Student: Which surface of the target, a tail assembly chaperone from Micrococcales, does this nanobody cover?

The target sequence is: MPNIPAGAKTPQDHKPEAFKPKVEKVDIELPDGTDDNGDPQTRTVPGRRVTMPVTVGGTIDVEVPDEALDDFEVLDDIRAVQDDNDASRLPSLLRRLVGDQYRDVLKALKGPNGRVTTEAGSTFVMDLFAALSPNS

The starting nanobody is: QVQLQESGGGLVQPGGSLRLSCAASGFNILFNWMSWVRQAPGEGREWVSSISPGSGYTYYADSVKGRFTIARDNVKNTLYLLMDSLKSDDTAVYYCARSRFKGDFDSWGQGTQVTVSS

Modelled complex:
């Protein structure tokens, strides 16, 4: 193994390969108003289910419609994070990607003190976004 | 402004090792896909390795799996390629690259030459 400089970390030292998010193409049911009888309607759209590691031994599934990535405000959030190093955009990016699942995601990320640390939240959002745009 | 500066290339014998570095400025490597891409004389560009933003999952071309290790130091904002068991086929200019999305490189360094010769 080549000598790794002090302070540098390989991802396998922290995250074994078995913890990579898994991505599956799925059909997603989204709310689509009500009909004339007041009954809830849905529409079916293509998307991805991403199985995310959130704790040692634990996972959460999130479903992200493909259309969520075709969003001018998602583009704006991503560019600010990547070009301006503006991590404060990461909560809104998460909301736009996962929609109504946002509270469930935060619940899964809470630590023992009942808080989601900025590190845990940032890592989750970046891992989710990376899984949705995997390197080819 | 985005800048990528590769270093650490050189002449090495087959079976030898090298460590390449890429100092990044103007953006945070933690939030970006970072990759190594190489180009041998008379050849097209060949993807070598990538590291994802966030947790930093690693990906390798089949030709380098088990021999090369991509690493990053988020404090120094620096990407590394640790190359072991080098072969003559690894002779190339090695480039550090950033992508906003996987497979869509928008920034490149100037490259560093690696030559593996007996």
């Amino acid at each position: 193994m080549p000598n790794i400089p002090a302070g540098a970390k390989t991802p396998q030292d922290h995250k074994p390969e078995a913890f990579k998010p898994k991505v599956e193409k799925v059909d997603i049911e989204l709310p689509d108003g009500t009909d004339d009888n007041g009954d809830p309607q849905t529409r079916t759209v293509p998307g991805r289910r991403v199985t995310m590691p959130v704790t040692v031994g634990g996972t959460i599934d999130v479903e992200v419609p493909d259309e969520a990535l075709d969003d001018f405000e998602v583009l704006d959030d991503i560019r600010a994070v990547q070009d301006d190093n503006d991590a404060s955009r990461l909560p809104s990016l998460l909301r736009r990607l996962v929609g109504d699942q946002y509270r469930d995601v935060l619940k899964a990320l809470k630590g023992p003190n009942g808080r989601v640390t900025t590190e845990a939240g940032s890592t989750f959002v970046m891992d989710l976004f990376a899984a949705l745009s995997p390197n080819s | 402004q985005v800048q990528l500066q590769e270093s650490g290339g050189g002449l090495v014998q087959p079976g030898g090792s090298l460590r390449l570095s890429c100092a990044a400025s103007g953006f945070n490597i933690l939030f970006n896909w970072m990759s190594w891409v190489r180009q041998a004389p008379g050849e097209g560009r060949e993807w070598v390795s990538s590291i994802s933003p966030g947790s930093g999952y690693t990906y390798y071309a089949d030709s380098v799996k088990g021999r090369f290790t991509i690493a990053r130091d988020n404090v120094k904002n620096t990407l590394y390629l640790l190359m072991d068991s080098l072969k003559s086929d690894d002779t190339a200019v090695y480039y550090c690259a950033r992508s906003r999305f996987k497979g869509d490189f928008d920034s490149w360094g100037q490259g560093t030459q690696v030559t593996v010769s007996s």

Tutor: Its three binding loops, the CDRs, cover a helical surface that mixes hydrophobic, polar and acidic side chains. CDR2 and the framework also lie against the target's extended N-terminal segment. All structures and effects here are computed rather than measured, with each outcome resting on a model's assessment of the predicted interface. Numbering runs sequentially along each chain and follows no antibody scheme.

Student: With the starting nanobody as the baseline, what does Y57->K/T58->N do in CDR2?

Tutor: It underperforms badly in silico. In the baseline, the Y57 ring rests against target F19, K20 and P21, with a hydrogen bond to the F19 backbone. Binder T58 touches target P11 and bonds through its backbone to K20. The new design cannot be placed reliably on the target, so its contacts are unknown. Losing the ring may matter, but the two changes cannot be separated.

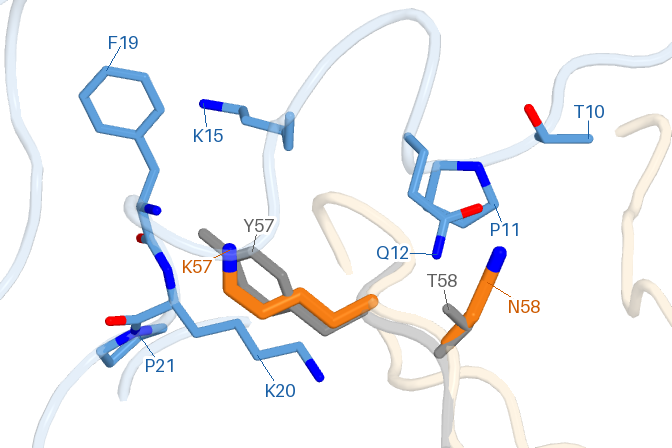
Y57->K/T58->N is laid onto the baseline pose near target P11, F19, K20 and P21, with old side chains gray, new ones orange and target residues blue. The close-ups each come from a single predicted structure, whose polar contacts are dashed; the text follows the consensus of the predictions, so the two can differ.

Student: What about Y59->V, just along the loop?

Tutor: That is computed to be about neutral, and the baseline stays. Binder Y59 only grazes target K20, and valine finds no lasting contact. The pose shifts, losing hydrogen bonds from binder F31 to target Q82 and from binder Y57 to target F19, so the contacts do not explain why the cost is so small.

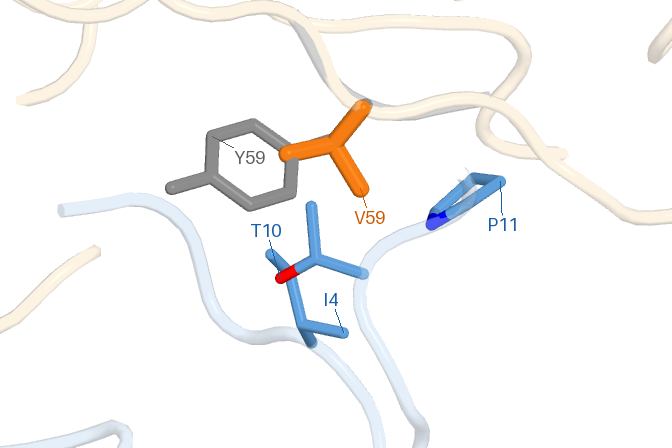
Y59->V is shown near target I4, T10 and P11, with the old binder laid onto the new pose.

Student: How does W33->K/Y57->P fare?

Tutor: It is predicted to weaken binding greatly. W33 in CDR1 normally lies against target A130 and N135, while Y57 covers target F19 through P21. No dependable pose emerges once both are replaced. Removing two large aromatic surfaces is a plausible cause, though proline could also distort CDR2.

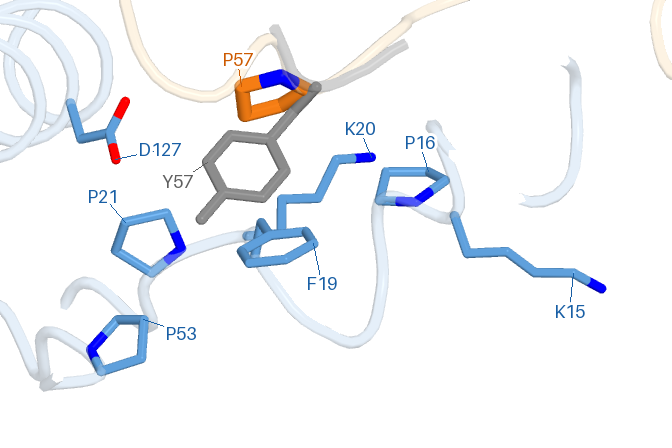
Y57->P is shown with target K15, P16, F19, K20 and P21.

Student: And G103->F in CDR3?

Tutor: This design outperforms the baseline in silico and takes its place. Glycine hardly reaches target N135, whereas phenylalanine packs against it. The pose also adjusts, so binder F101 gains target P134 while binder K102 stops packing on target S133. The benefit may come from a closer fit to the target's C-terminal end.

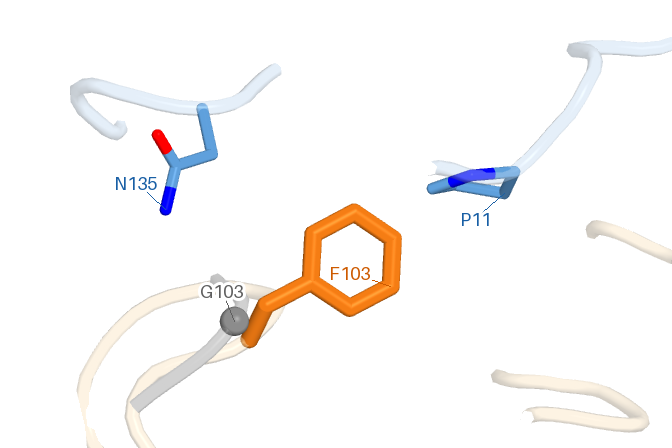
G103->F is shown near target P11 and N135, with the old binder laid onto the new pose.

Student: With F103 in place, what comes of N28->Y/N32->S in CDR1?

Tutor: The pair is computed to be unfavorable. Binder N28 touches and hydrogen-bonds to target N85; tyrosine still touches it, but bonds through its backbone. Binder N32 rests on target Q82 and bonds to its backbone, whereas the shorter serine scarcely reaches it. The asparagine amides seem better matched to this polar patch, although either change could be responsible.

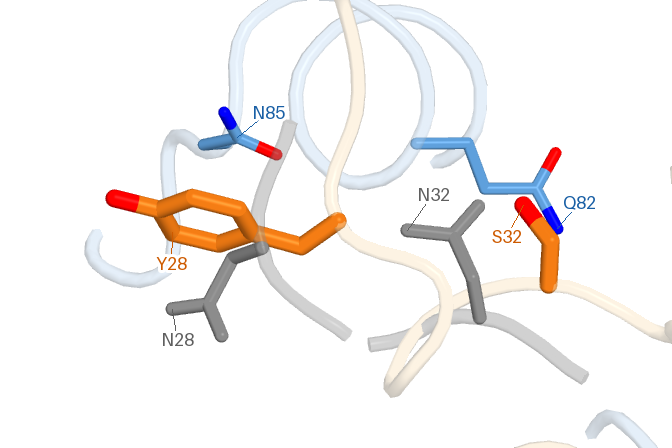
N28->Y/N32->S is shown beside target Q82 and N85.

Student: What happens with F101->Y/K102->Q in CDR3?

Tutor: It is predicted to strengthen binding, and both changes join the baseline. Tyrosine keeps the phenylalanine's contacts with target F129, S133 and P134. Binder K102 has a backbone hydrogen bond to target S133, while glutamine has no persistent partner. The pair adds a hydroxyl and removes a positive charge, but the contacts do not account for the gain, and neither change can take the credit alone.

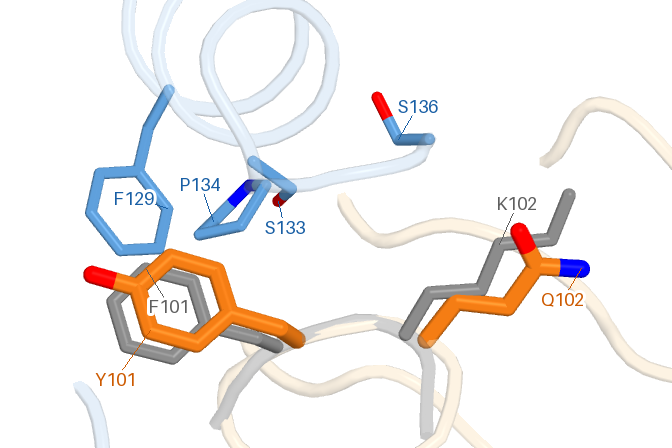
F101->Y/K102->Q is shown near target F129, S133 and P134, with the old binder laid onto the new pose.

Student: How about P53->I/S99->Y?

Tutor: That design falls far short, underperforming the baseline in silico. In CDR2, isoleucine touches target M126 and A130 just as proline does. In CDR3, position 99 only brushes target Q82 with either side chain. However, the pose moves, and binder F31 loses its packing on target L90 and its backbone bond to Q82. Added bulk at either site may unseat neighboring contacts.

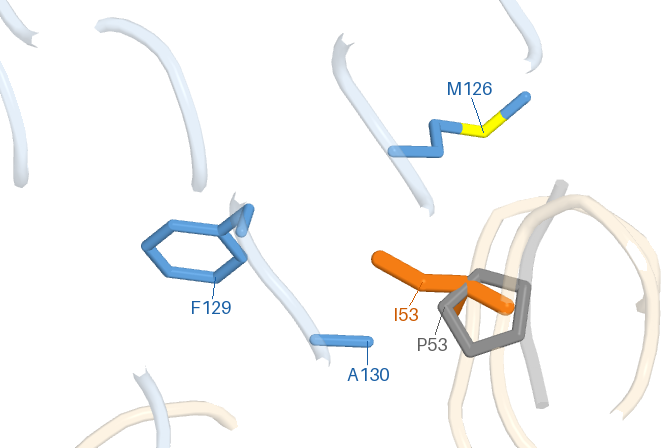
Binder P53->I is shown against target M126, F129 and A130.

Student: What does S55->G/Y101->L do?

Tutor: It is computed to be strongly unfavorable. Glycine keeps the backbone bond to target D127 but lacks the serine hydroxyl that also bonds there. Leucine holds none of the tyrosine's contacts with target F129, S133 and P134. The binder shifts, and its N28 comes away from target N85. With several loops disturbed, the loss cannot be assigned to one change.

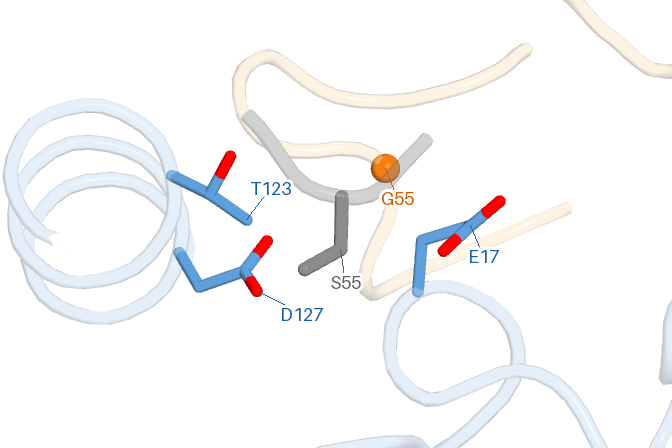
S55->G is shown with target E17, T123 and D127.

Student: And binder P53->A on its own?

Tutor: This is predicted to weaken binding sharply. Proline spans target M126 and A130, while alanine reaches only M126, and binder R100 also loses target F129. Proline's ring probably both fits this hydrophobic patch and holds CDR2 in a suitable shape.

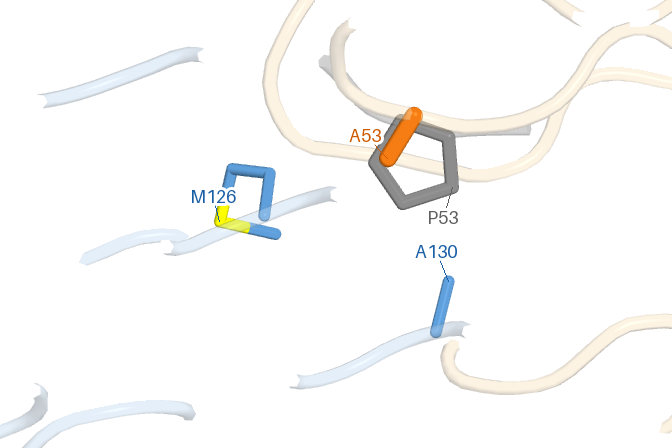
Binder P53->A is shown against target M126 and A130.

Student: What is the effect of R100->L in CDR3?

Tutor: It underperforms in silico. Arginine lies along target R79, Q82 and F129 and hydrogen-bonds to Q82, despite the like charge of R79. Leucine packs against target I78 and F129 but cannot make that bond, and binder R98 now sits near target R79. The site appears to suit a long side chain with a polar tip better than a purely hydrophobic one.

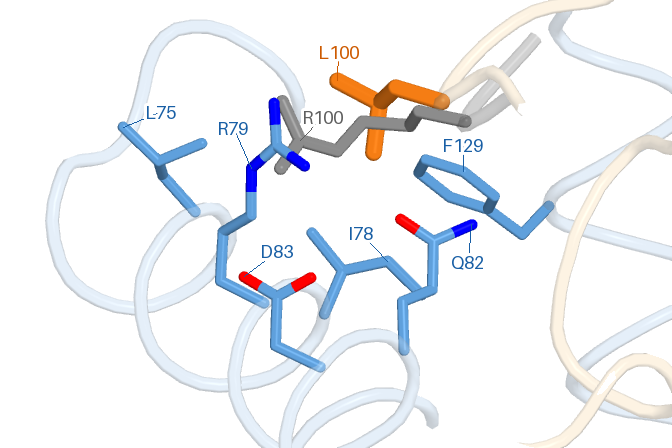
R100->L is shown among target I78, R79, Q82, D83 and F129.

Student: How does G54->R in CDR2 turn out?

Tutor: The change is computed to be highly unfavorable. Glycine sits just within reach of target T123, M126 and D127. Arginine adds a hydrogen bond to T123 and packs on T123 and M126, but binder F31 loses target A87 and L90. A large residue here may displace CDR1, or the turn may need glycine's backbone freedom. New local contacts can come at a cost elsewhere.

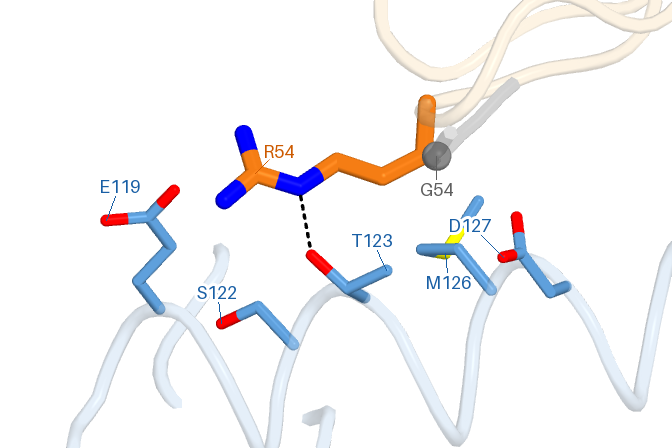
G54->R is shown near target T123, M126 and D127.

Student: And S55->R, next door?

Tutor: It is predicted to weaken binding. Arginine keeps the backbone bond to target D127, replaces the hydroxyl's hydrogen bond with a salt bridge, and reaches the backbone of the target's own P53. Those contacts look useful and do not explain the loss. Perhaps ordering and desolvating a long charged side chain costs more than they return.

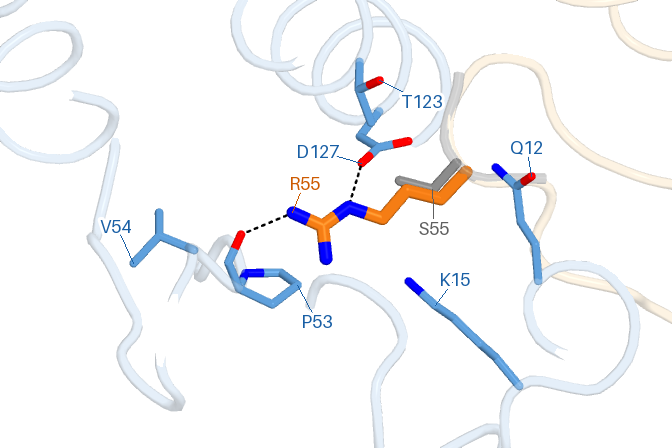
S55->R is shown with target Q12, K15, P53 and D127.

Student: What does binder P53->V give?

Tutor: The design underperforms by a wide margin in silico. Like alanine, valine keeps target M126 but loses A130, and binder R100 again leaves target F129. A new hydrogen bond from binder T58 to target H14 does not make up for it. Hydrophobicity alone seems insufficient, which points again to proline's shape.

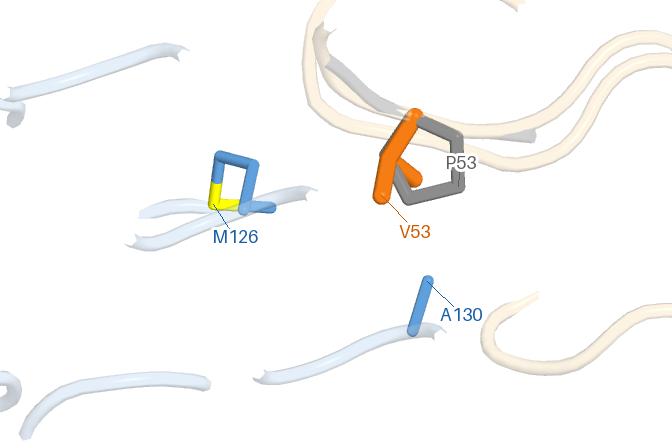
Binder P53->V is shown beside target M126 and A130.

Student: What about T58->S?

Tutor: Predicted binding is essentially unchanged, so the baseline keeps threonine. Serine preserves the backbone bond to target K20 and touches P11, while binder Y57 stops packing on target F19. A bond made by the backbone plausibly has little need of threonine's methyl group.

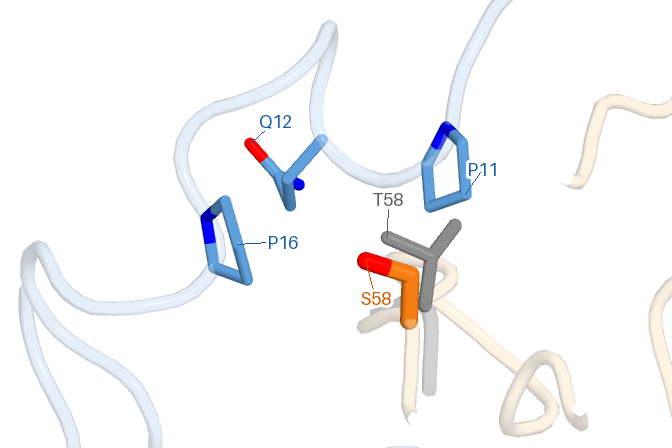
T58->S is shown near target P11, Q12 and P16.

Student: How does W33->Q/Y57->I compare?

Tutor: It is computed to be very unfavorable. Glutamine gives up the tryptophan's contact with target A130 and merely skims I4. Isoleucine keeps target K20 but loses F19 and P21, along with the tyrosine's hydrogen bond. The pose shifts, and binder P53 also leaves target A130. At least one of these aromatics probably helps seat the binder, though this design cannot say which.

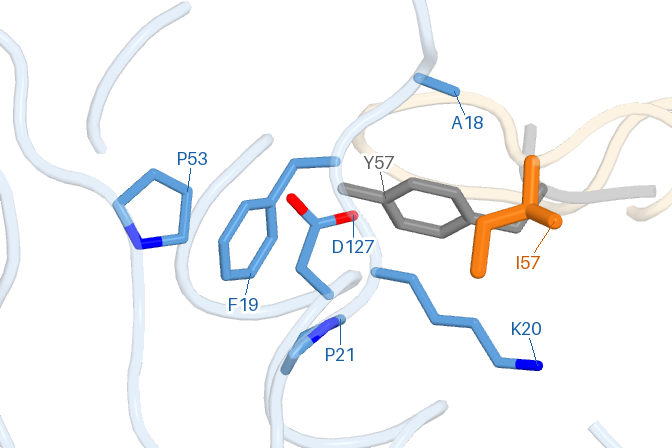
Y57->I is shown with target A18, F19, K20 and P21.

Student: And Y101->T?

Tutor: It performs on a par with the baseline in silico, and tyrosine stays. Threonine retains target S133 but loses F129 and P134. Meanwhile, binder R100 gains a backbone bond to target Q82 and a salt bridge with D83, which may compensate. A ring at position 101 therefore looks dispensable.

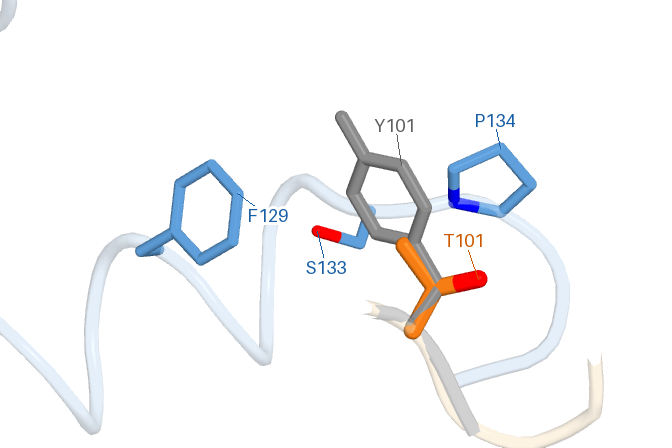
Y101->T is shown against target F129, S133 and P134.

Student: What follows from R98->T in CDR3?

Tutor: That change is predicted to weaken binding. Arginine forms a salt bridge with target D83 and a hydrogen bond to the Q82 backbone, and the short, neutral threonine makes neither. Binder R100 picks up a salt bridge with target D83, but apparently cannot fully stand in for R98.

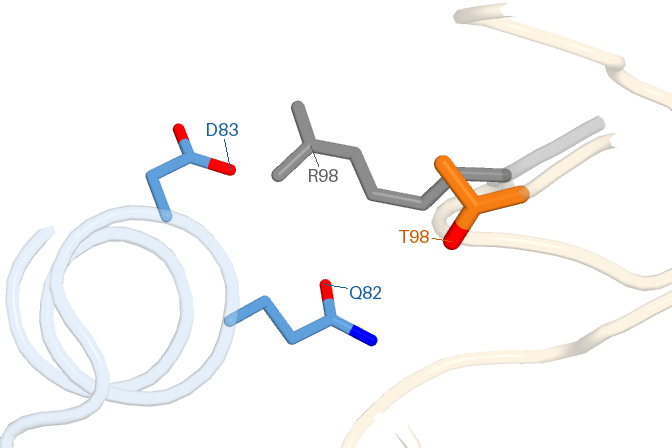
R98->T is shown with target Q82 and D83.

Student: What does L30->F do in CDR1?

Tutor: It is computed to be favorable and enters the baseline. Leucine has no stable contact with the target, whereas phenylalanine lies against target S122 and T123. Binder F31 also gains packing on target Q82, and binder R100 pairs with target D83, though binder R98 loses its bond to the Q82 backbone. The larger ring probably covers helix surface that leucine leaves open.

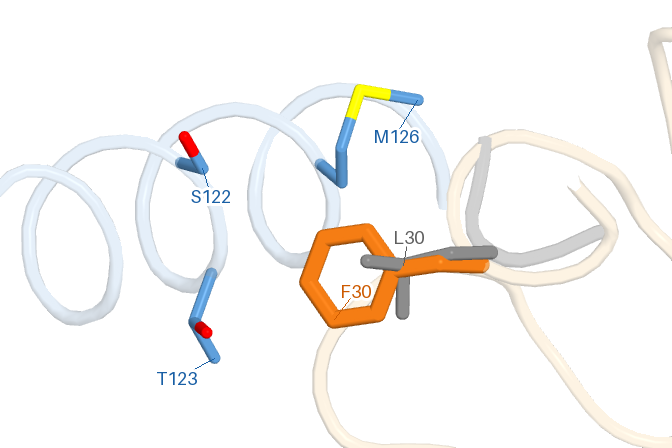
L30->F is shown beside target S122, T123 and M126.

Student: Which design is best overall?

Tutor: The one carrying L30->F/F101->Y/K102->Q/G103->F. It far outperforms the starting nanobody in silico, and its interface is predicted with confidence.

Its sequence is: QVQLQESGGGLVQPGGSLRLSCAASGFNIFFNWMSWVRQAPGEGREWVSSISPGSGYTYYADSVKGRFTIARDNVKNTLYLLMDSLKSDDTAVYYCARSRYQFDFDSWGQGTQVTVSS

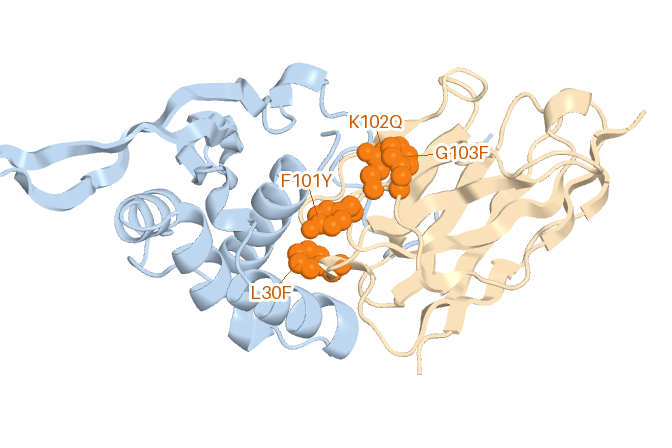
The whole final complex is shown with the target pale blue, the binder pale orange and the side chains that differ from the start as orange spheres.

Student: So what does this target want from a binder?

Tutor: On the helices, the predictions favor well-fitted hydrophobic rings: binder F30 on target S122 and T123, binder F31 on target V81, L90 and M126, and binder P53 on target M126 and A130. Phenylalanine is also preferred to glycine at binder position 103, although its contact with target N135 does not persist in the final design.

Around target Q82, D83 and N85, they favor arginines at binder positions 98 and 100, and the asparagine pair at 28 and 32. Near target T123 and D127, the binder's small G54 and S55 do better than arginine. The target's N-terminal segment rests on binder Y57 and on framework residues such as R72, Y80 and L82, though no design tests those framework contacts.

Binder positions 58, 59 and 101 tolerate serine, valine and threonine respectively. The predictions argue against replacing binder P53, and against removing W33 or Y57, although those aromatics are only ever changed alongside another residue. Above all, they favor adding contact at the edges of the interface while leaving the compact CDR2 turn intact.